The target is a UBL3-like ubiquitin domain-containing protein from Vitrella brassicaformis, with this sequence: MGDINLKFIFANYDGKALERPFAASTLVRDIKRTLLAEHWPPDISITVEQVDRLRFFCGGKELEDAKSLQDQKVAAADFPTAVHVNTVLKRPGGGHLAGKHSCLQCSIM

The starting design was an 81-residue minibinder: GEKIFFVELLGPGGTREPFIVIMKEEEEPSERARRRFVRRARRQLRNQIRNMLGERISAAQFERYVDAAMPLVLARAAAQQ

Co-folded model of the target and the binder:
């Protein structure tokens, strides 16, 4: 079981992409951890601190964290295997949702 | 919440090329919401097609792939509403 060269495509960030090899036996959870900790694109418009979790989609289905690439039949090809990434962001503090008429003394707004 | 729409096209040489569109849920339907959906979906598809196929296709083929993918996304979105 050799390495699989993955191309991560960040769907909501102007098509930012990066390529990294991972062993086929690597759990998806560990791939996500590595991406966040070591290879987060420096020019993407969100920071790692804003990310609640990542969702990976390959071959028309979502990859499960507790399974490896091999378990989910992700195969190597002559070109990088595309993995579409959805970044689920942390909710901001409640103030922003109420901040349109932000003043408590002006709450009638 | 987010909705995810899967579409698939046949690429160069007959390879199966999957694409996704990720959209935040709209609280209520409106023509404005529909136009926003179409615009954002097209942007995502263009970026994905460029990343996945860009070096293997011409500029004219690129535009045809975008145009072929959009109705599939719209059909998927309509089926989920």
């Amino acid at each position: 079981m050799g390495d699989i060269n993955l191309k991560f495509i960040f769907a909501n960030y102007d098509g930012k992409a990066l390529e990294r090899p991972f062993a086929a036996s690597t759990l998806v959870r560990d791939i996500k951890r590595t991406l966040l900790a070591e290879h987060w694109p420096p020019d993407i418009s969100i920071t790692v601190e804003q990310v609640d979790r990542l969702r990976f989609f390959c071959g028309g289905k979502e990859l499960e964290d507790a399974k490896s690439l091999q378990d989910q039949k992700v195969a190597a090809a002559d070109f990088p295997t595309a993995v579409h990434v959805n970044t689920v962001l942390k909710r901001p503090g409640g103030g922003h949702l109420a901040g349109k008429h932000s003043c408590l003394q002006c709450s009638i707004m | 919440g987010e909705k995810i729409f899967f579409v698939e096209l046949l690429g160069p040489g007959g390879t199966r090329e999957p694409f996704i569109v990720i959209m935040k849920e709209e609280e209520e339907p409106s023509e404005r919401a529909r136009r926003r959906f179409v615009r954002r979906a097209r942007r995502q598809l263009r970026n994905q097609i460029r990343n996945m196929l860009g070096e293997r296709i011409s500029a004219a083929q690129f535009e045809r792939y975008v145009d072929a993918a959009m109705p599939l996304v719209l059909a998927r979105a309509a089926a989920q509403q």

The site lay on the target's strands and neighbouring loops. In the starting design, Ile4 and Phe6 of the binder's first strand rested on the target's Phe57, with Phe6 also reaching Gly60. From the second strand, Pro18 met the target's Gly59, Ile20 met His84, and Ile22 met Ala11 and Asn86.

The binder's first helix supplied the rest. Gln44 lay against the target's Ala11, Asn47 against Asp14 and Gly15, Gln48 against His84, Met52 against Ile9 and Ala82, and Arg56 against Phe79. Asn51 packed on the target's Lys7 and Ile9 and hydrogen-bonded to Lys7 and the backbone of Gly15.

All structures and outcomes here were computed with a structural model and, however plausible, have not been verified by measurement. Each candidate made a replacement in the running best, initially the starting design.

## Candidate 1: binder position 6

Phe6→Gln came out behind in the prediction. The phenylalanine, in the first strand, had covered the target's Phe57 and Gly60, and with glutamine the model found no reliable binding arrangement. An aromatic ring and an exposed stretch of glycine backbone probably suit a flat, nonpolar partner better than an amide.

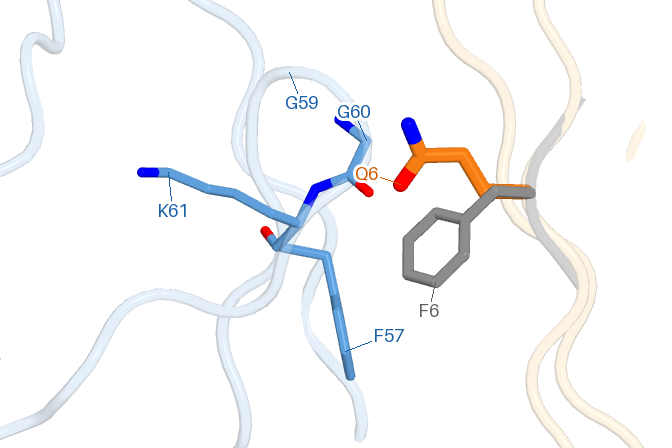
Phe6→Gln laid onto the earlier pose near the target's Phe57, Gly59, Gly60 and Lys61, with the old side chain gray, the new one orange and target residues blue. In every panel, a dashed line is a polar contact in that particular model; the discussion ignores those that don't recur across predictions.

## Candidate 2: binder position 56

With Arg56→Lys, computed binding went down. The helix arginine had lain against the target's Phe79, whereas the lysine variant could not be placed with confidence. Both residues are positive, so the loss may reflect arginine's flat guanidinium group, which can stack on an aromatic ring.

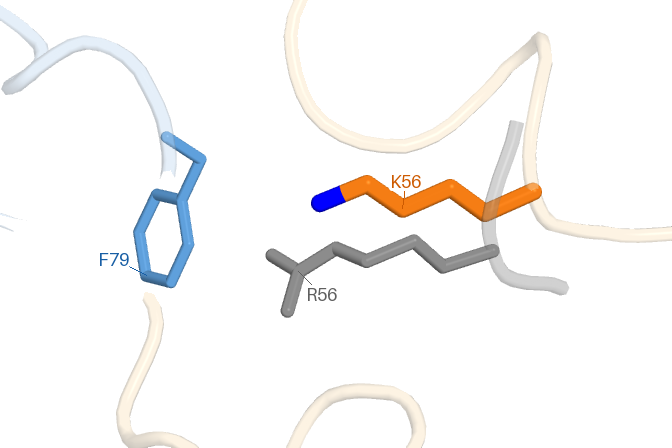
Arg56→Lys beside the target's Phe79.

## Candidate 3: binder position 19

Predicted affinity was lower for Phe19→Tyr. This second-strand phenylalanine had only grazed the target's His84, and adding a hydroxyl left the complex uncertain. So faint a contact does not explain the result, though a larger, more polar ring may have been hard to accommodate.

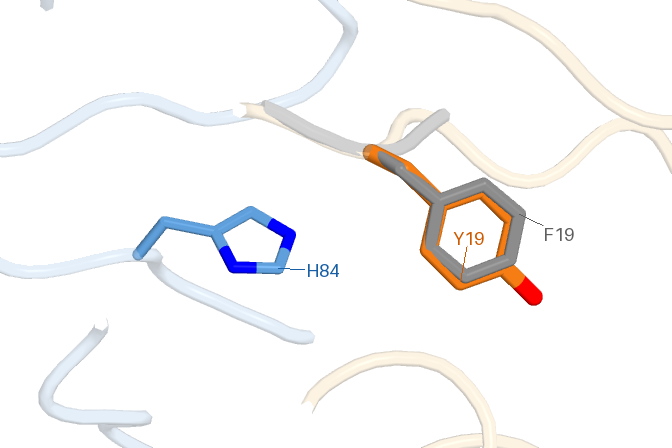
Phe19→Tyr laid onto the earlier pose near the target's His84.

## Candidate 4: binder position 2

Glu2→Gly was inferior by the score. The glutamate, in the first strand, had brushed the target's Asn12 and Asn86, and no dependable pose emerged without it. Glycine removes a potential partner for those amides and also loosens a strand; either could have mattered.

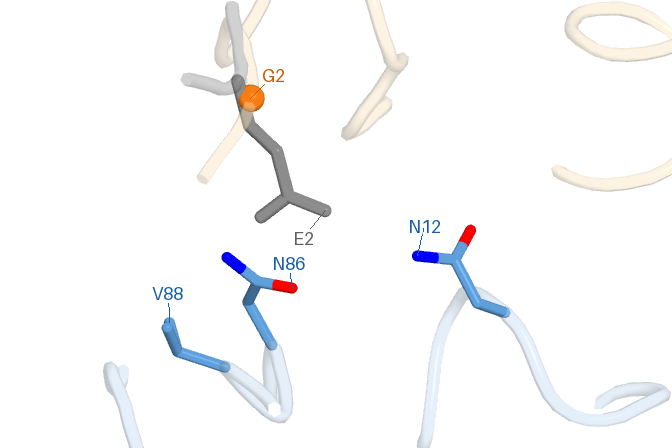
Glu2→Gly laid onto the earlier pose near the target's Asn12, Asn86 and Val88.

## Candidate 5: binder position 48

Gln48→Arg sharply reduced predicted binding. From the helix, the glutamine had packed against the target's His84, but the model could not settle the arginine variant on the target. A long, charged side chain was probably too much for the space beside that histidine.

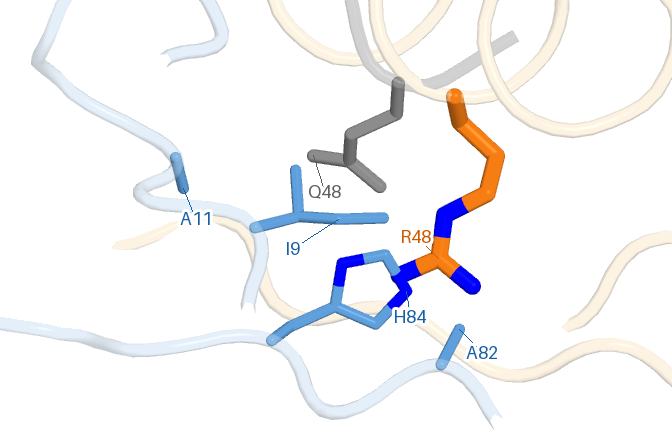
Gln48→Arg laid onto the earlier pose among the target's Ile9, Ala11, Ala82 and His84.

## Candidate 6: binder position 44

Gln44→His came out far behind in the prediction. The glutamine had reached from the helix to Ala11 in a target loop, and with histidine the docking became uncertain. A rigid ring may follow this loop less readily than a slender, flexible side chain.

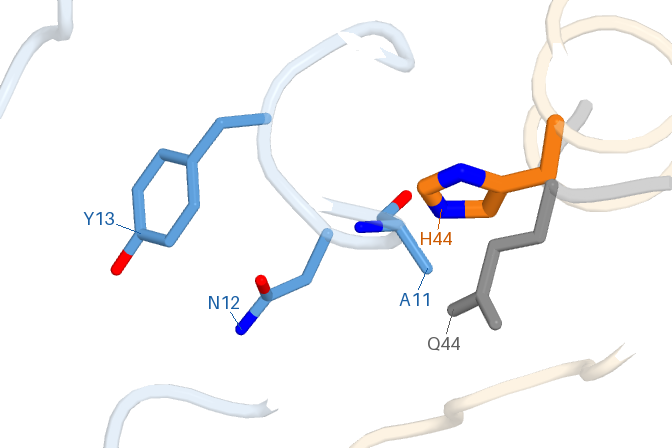
Gln44→His near the target's Ala11, Asn12 and Tyr13.

## Candidate 7: binder position 6

For Phe6→Arg, computed binding went down steeply. As with glutamine, no trustworthy arrangement replaced the ring's packing on the target's Phe57 and Gly60. Both results suggest a need for a nonpolar surface here, and a positive charge near the target's Lys61 may have added to the cost.

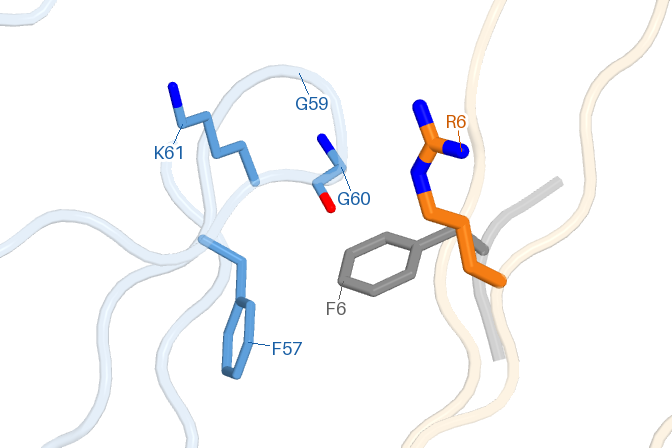
Phe6→Arg near the target's Phe57, Gly59, Gly60 and Lys61.

## Candidate 8: binder position 20

Ile20→Ala had lower predicted affinity. The second-strand isoleucine had rested on the target's His84, and the alanine variant had no well-defined pose. A lone methyl group was probably too small to fill the space against the histidine ring.

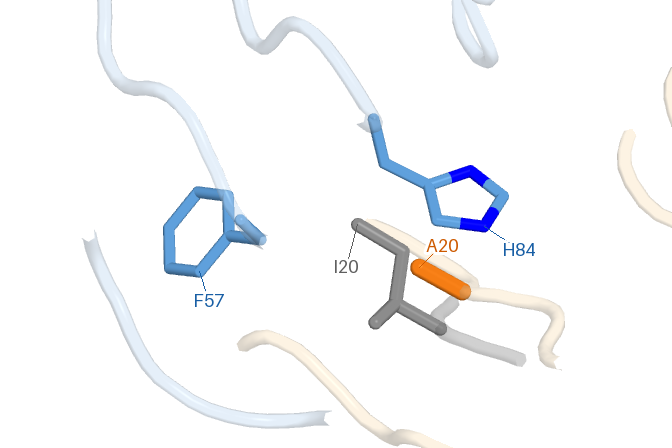
Ile20→Ala near the target's Phe57 and His84.

## Candidate 9: binder position 22

Ile22→Tyr was far inferior by the score. Further along the second strand, this isoleucine had fitted against the target's Ala11 and Asn86. Tyrosine left the model unsure of the complex, plausibly because a large ring with a polar tip could not occupy the place of a compact hydrocarbon.

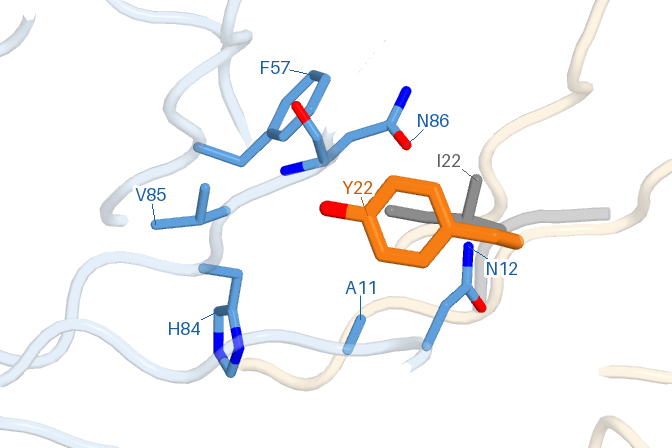
Ile22→Tyr laid onto the earlier pose, with target residues including Ala11, Asn12, His84 and Asn86.

## Candidate 10: binder position 20

Ile20→Leu left predicted binding essentially unchanged. Leucine kept the contact with the target's His84 and also reached Phe57, without a clear benefit. Taken with the alanine result, this suggests that nonpolar bulk mattered more than the exact branching. The running best kept isoleucine.

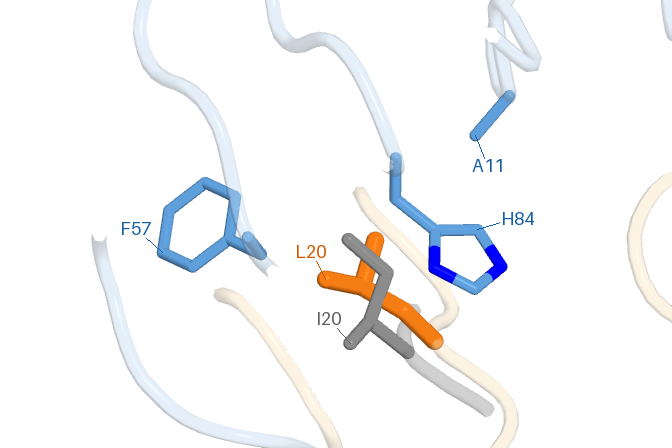
Ile20→Leu near the target's Ala11, Phe57 and His84.

## Candidate 11: binder position 2

With Glu2→Tyr, the design came out behind in the prediction. The glutamate's light contact with the target's Asn12 and Asn86 gave way to an unresolved pose. Since both removing the side chain and enlarging it hurt, the carboxylate itself may have been useful, although the faint contacts leave that uncertain.

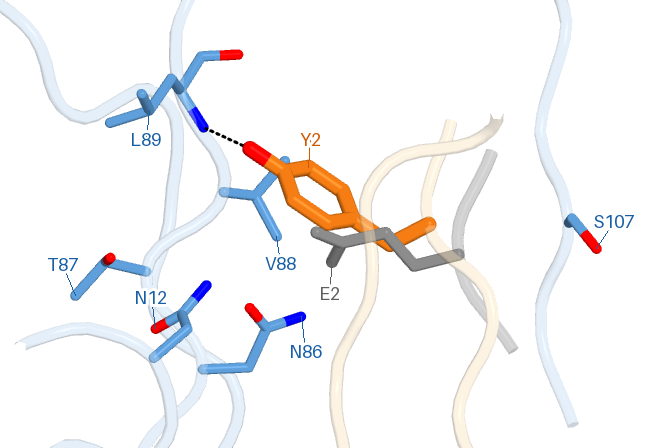
Glu2→Tyr with target residues including Asn12, Asn86, Thr87 and Val88.

## Candidate 12: binder position 24

Lys24→Arg made no appreciable difference to predicted affinity. Neither side chain made a consistent contact with the target from this second-strand position, so exchanging one positive residue for another presumably had little to disturb. Lysine stayed.

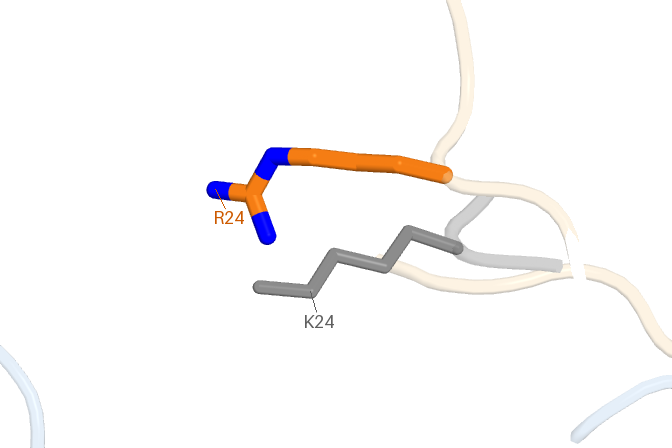
Lys24→Arg, with no target residue close enough to be drawn.

## Candidate 13: binder position 48

Gln48→Asn improved predicted binding. Where glutamine had packed on the target's His84, the shorter asparagine only skimmed Ile9 and Ala11. The gains lay elsewhere: the binder's Phe19 and Met52 now packed on His84, and its Pro18 reached the target's Gly60, although Met52 gave up Ile9 and Ala82.

Shortening the side chain probably let its neighbours close in around the histidine, which also fits the poor result with the longer arginine. This candidate became the running best, and Asn48 was carried forward.

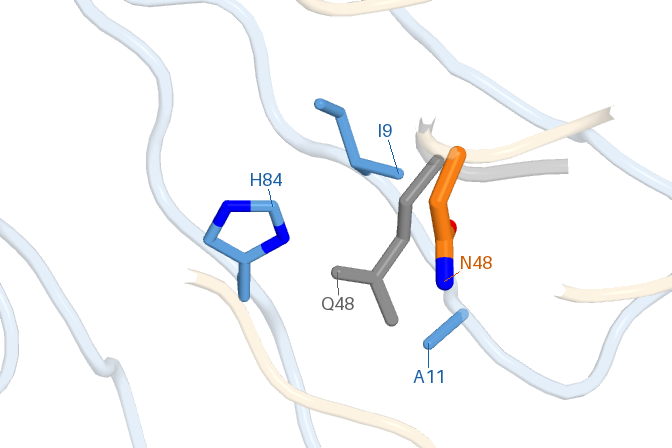
Gln48→Asn near the target's Ile9, Ala11 and His84.

## Candidate 14: binder position 18

Computed binding went down with Pro18→Leu. Leucine touched the target's Gly59 and Gly60, as the second-strand proline had. The binder's Met52 regained the target's Ala82, but its Phe19 lost its packing on His84. Proline restricts the backbone, and may have been holding the next residue in position.

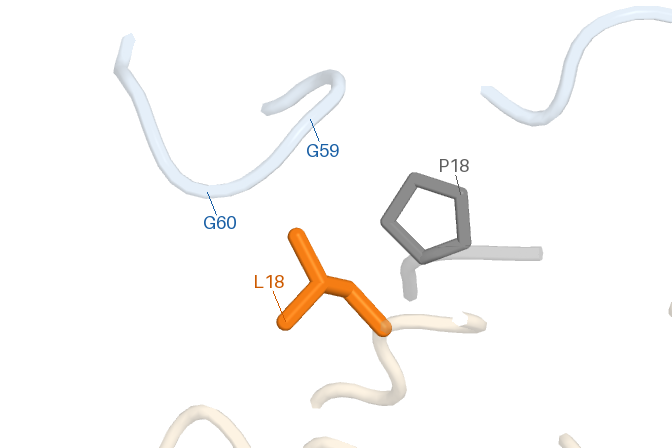
Pro18→Leu beside the target's Gly59 and Gly60.

## Candidate 15: binder position 19

Phe19→Met came out far ahead in the prediction. Methionine packed on the target's His84, as phenylalanine had. In the helix, the binder's Asn48 now also packed on His84, and its Asn47 gained a hydrogen bond to the backbone of the target's Ala11.

A narrow, flexible side chain may have let the binder seat better than either aromatic ring allowed. The candidate became the running best, carrying both Met19 and Asn48.

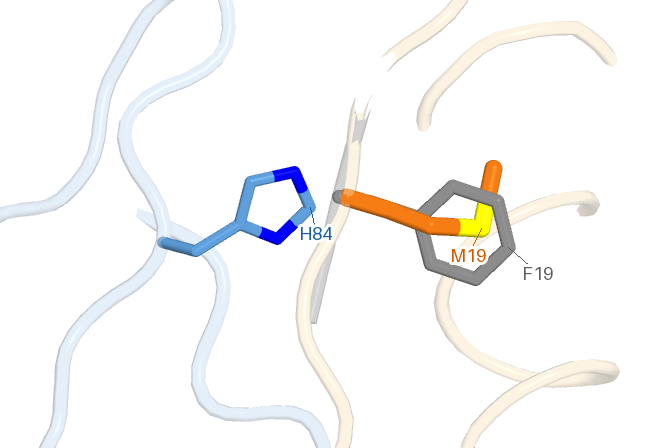
Phe19→Met beside the target's His84.

## Candidate 16: binder position 18

Pro18→Leu, now alongside Met19, was again inferior by the score. Leucine kept the contacts with the target's Gly59 and Gly60 and added a backbone hydrogen bond to His84. The binder's Ile22 gained packing on the target's Ala11, and its Gln44 a hydrogen bond to Asn12.

However, the binder's Asn47 lost its hydrogen bond to the target's Ala11 backbone, and Asn48 lost one to His84. In both backgrounds, then, removing proline disturbed other residues, suggesting that its stiffness helped to position the interface.

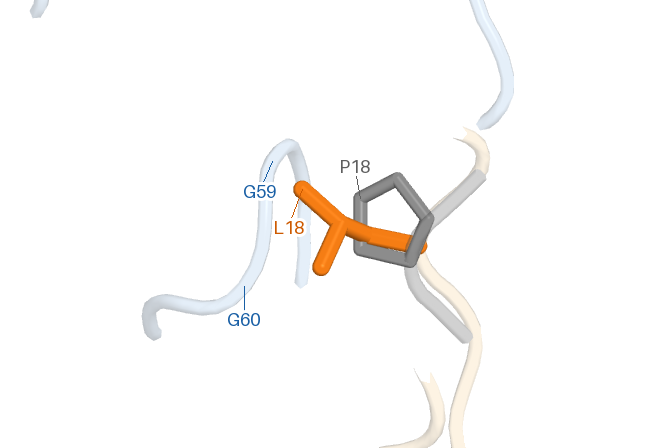
Pro18→Leu, in the design carrying Met19, beside the target's Gly59 and Gly60.

## Candidate 17: binder position 22

Predicted affinity was much lower for Ile22→Glu. In the running best, the isoleucine lay against the target's Asn12 and Asn86; with glutamate, no convincing pose was found. Those neighbours are polar, but enclosing a charge between the proteins probably cost more than they could repay. Like the tyrosine result, this pointed to a compact, nonpolar side chain.

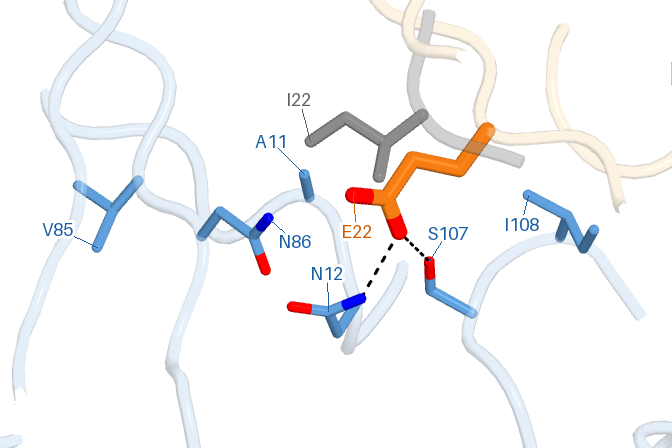
Ile22→Glu with target residues including Ala11, Asn12, Val85 and Asn86.

## Candidate 18: binder position 44

Gln44→Val reduced predicted binding. Glutamine had packed on the target's Ala11 and Asn12, which the shorter valine scarcely reached. A new backbone hydrogen bond from the binder's Ile22 to the target's Asn12 did not compensate. Considering histidine as well, this position seemed to need both reach and flexibility; valine is also less favourable in a helix.

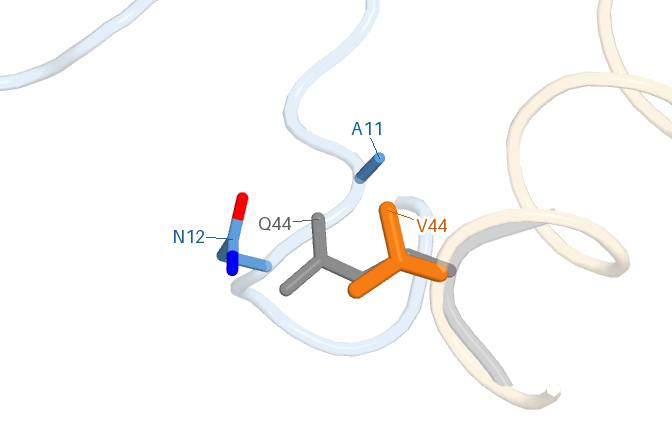
Gln44→Val near the target's Ala11 and Asn12.

## The final design and what the target wants

The best design overall was candidate 15, with Phe19→Met + Gln48→Asn relative to the start. It came out far ahead of the starting design in the prediction, and its interface was modelled with confidence.

Its sequence was: GEKIFFVELLGPGGTREPMIVIMKEEEEPSERARRRFVRRARRQLRNNIRNMLGERISAAQFERYVDAAMPLVLARAAAQQ

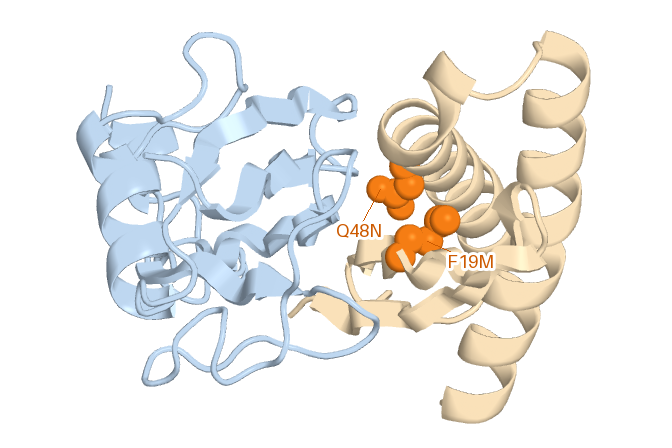
The whole final complex, with the target pale blue, the binder pale orange and the side chains that differ from the start as orange spheres.

The predictions favor a binder that closely surrounds the target's His84. In the final design, Met19, Ile20, Asn48 and Met52 all packed on it, and Asn48 also hydrogen-bonded to it. The preferred side chains were a flexible, nonpolar one at binder position 19, isoleucine or leucine at 20, and a short amide at 48.

On the target's Phe57 and glycine loop, the predictions favor the binder's aromatic Phe6 and rigid Pro18. By the target's Ala11, Asn12 and Asn86, they favor a compact hydrocarbon at binder position 22, glutamine at 44 and glutamate at 2, which hydrogen-bonded to Asn86 in the final model. Arginine was preferred to lysine at 56, though its contact with the target's Phe79 was not part of the final interface.

The binder's Ile4 also packed on the target's Phe57 and Asn86, while Asn47 and Asn51 hydrogen-bonded to the target's Ala11, Lys7 and Gly15. These positions and Met52 were never varied, so their preferences remain untested.

The predictions argue against polar or charged replacements at binder positions 6 and 22, aromatic rings at 2, 19, 22 and 44, a long charged side chain at 48, and loss of proline at 18. They also disfavor shortening the side chains at 2, 20 and 44.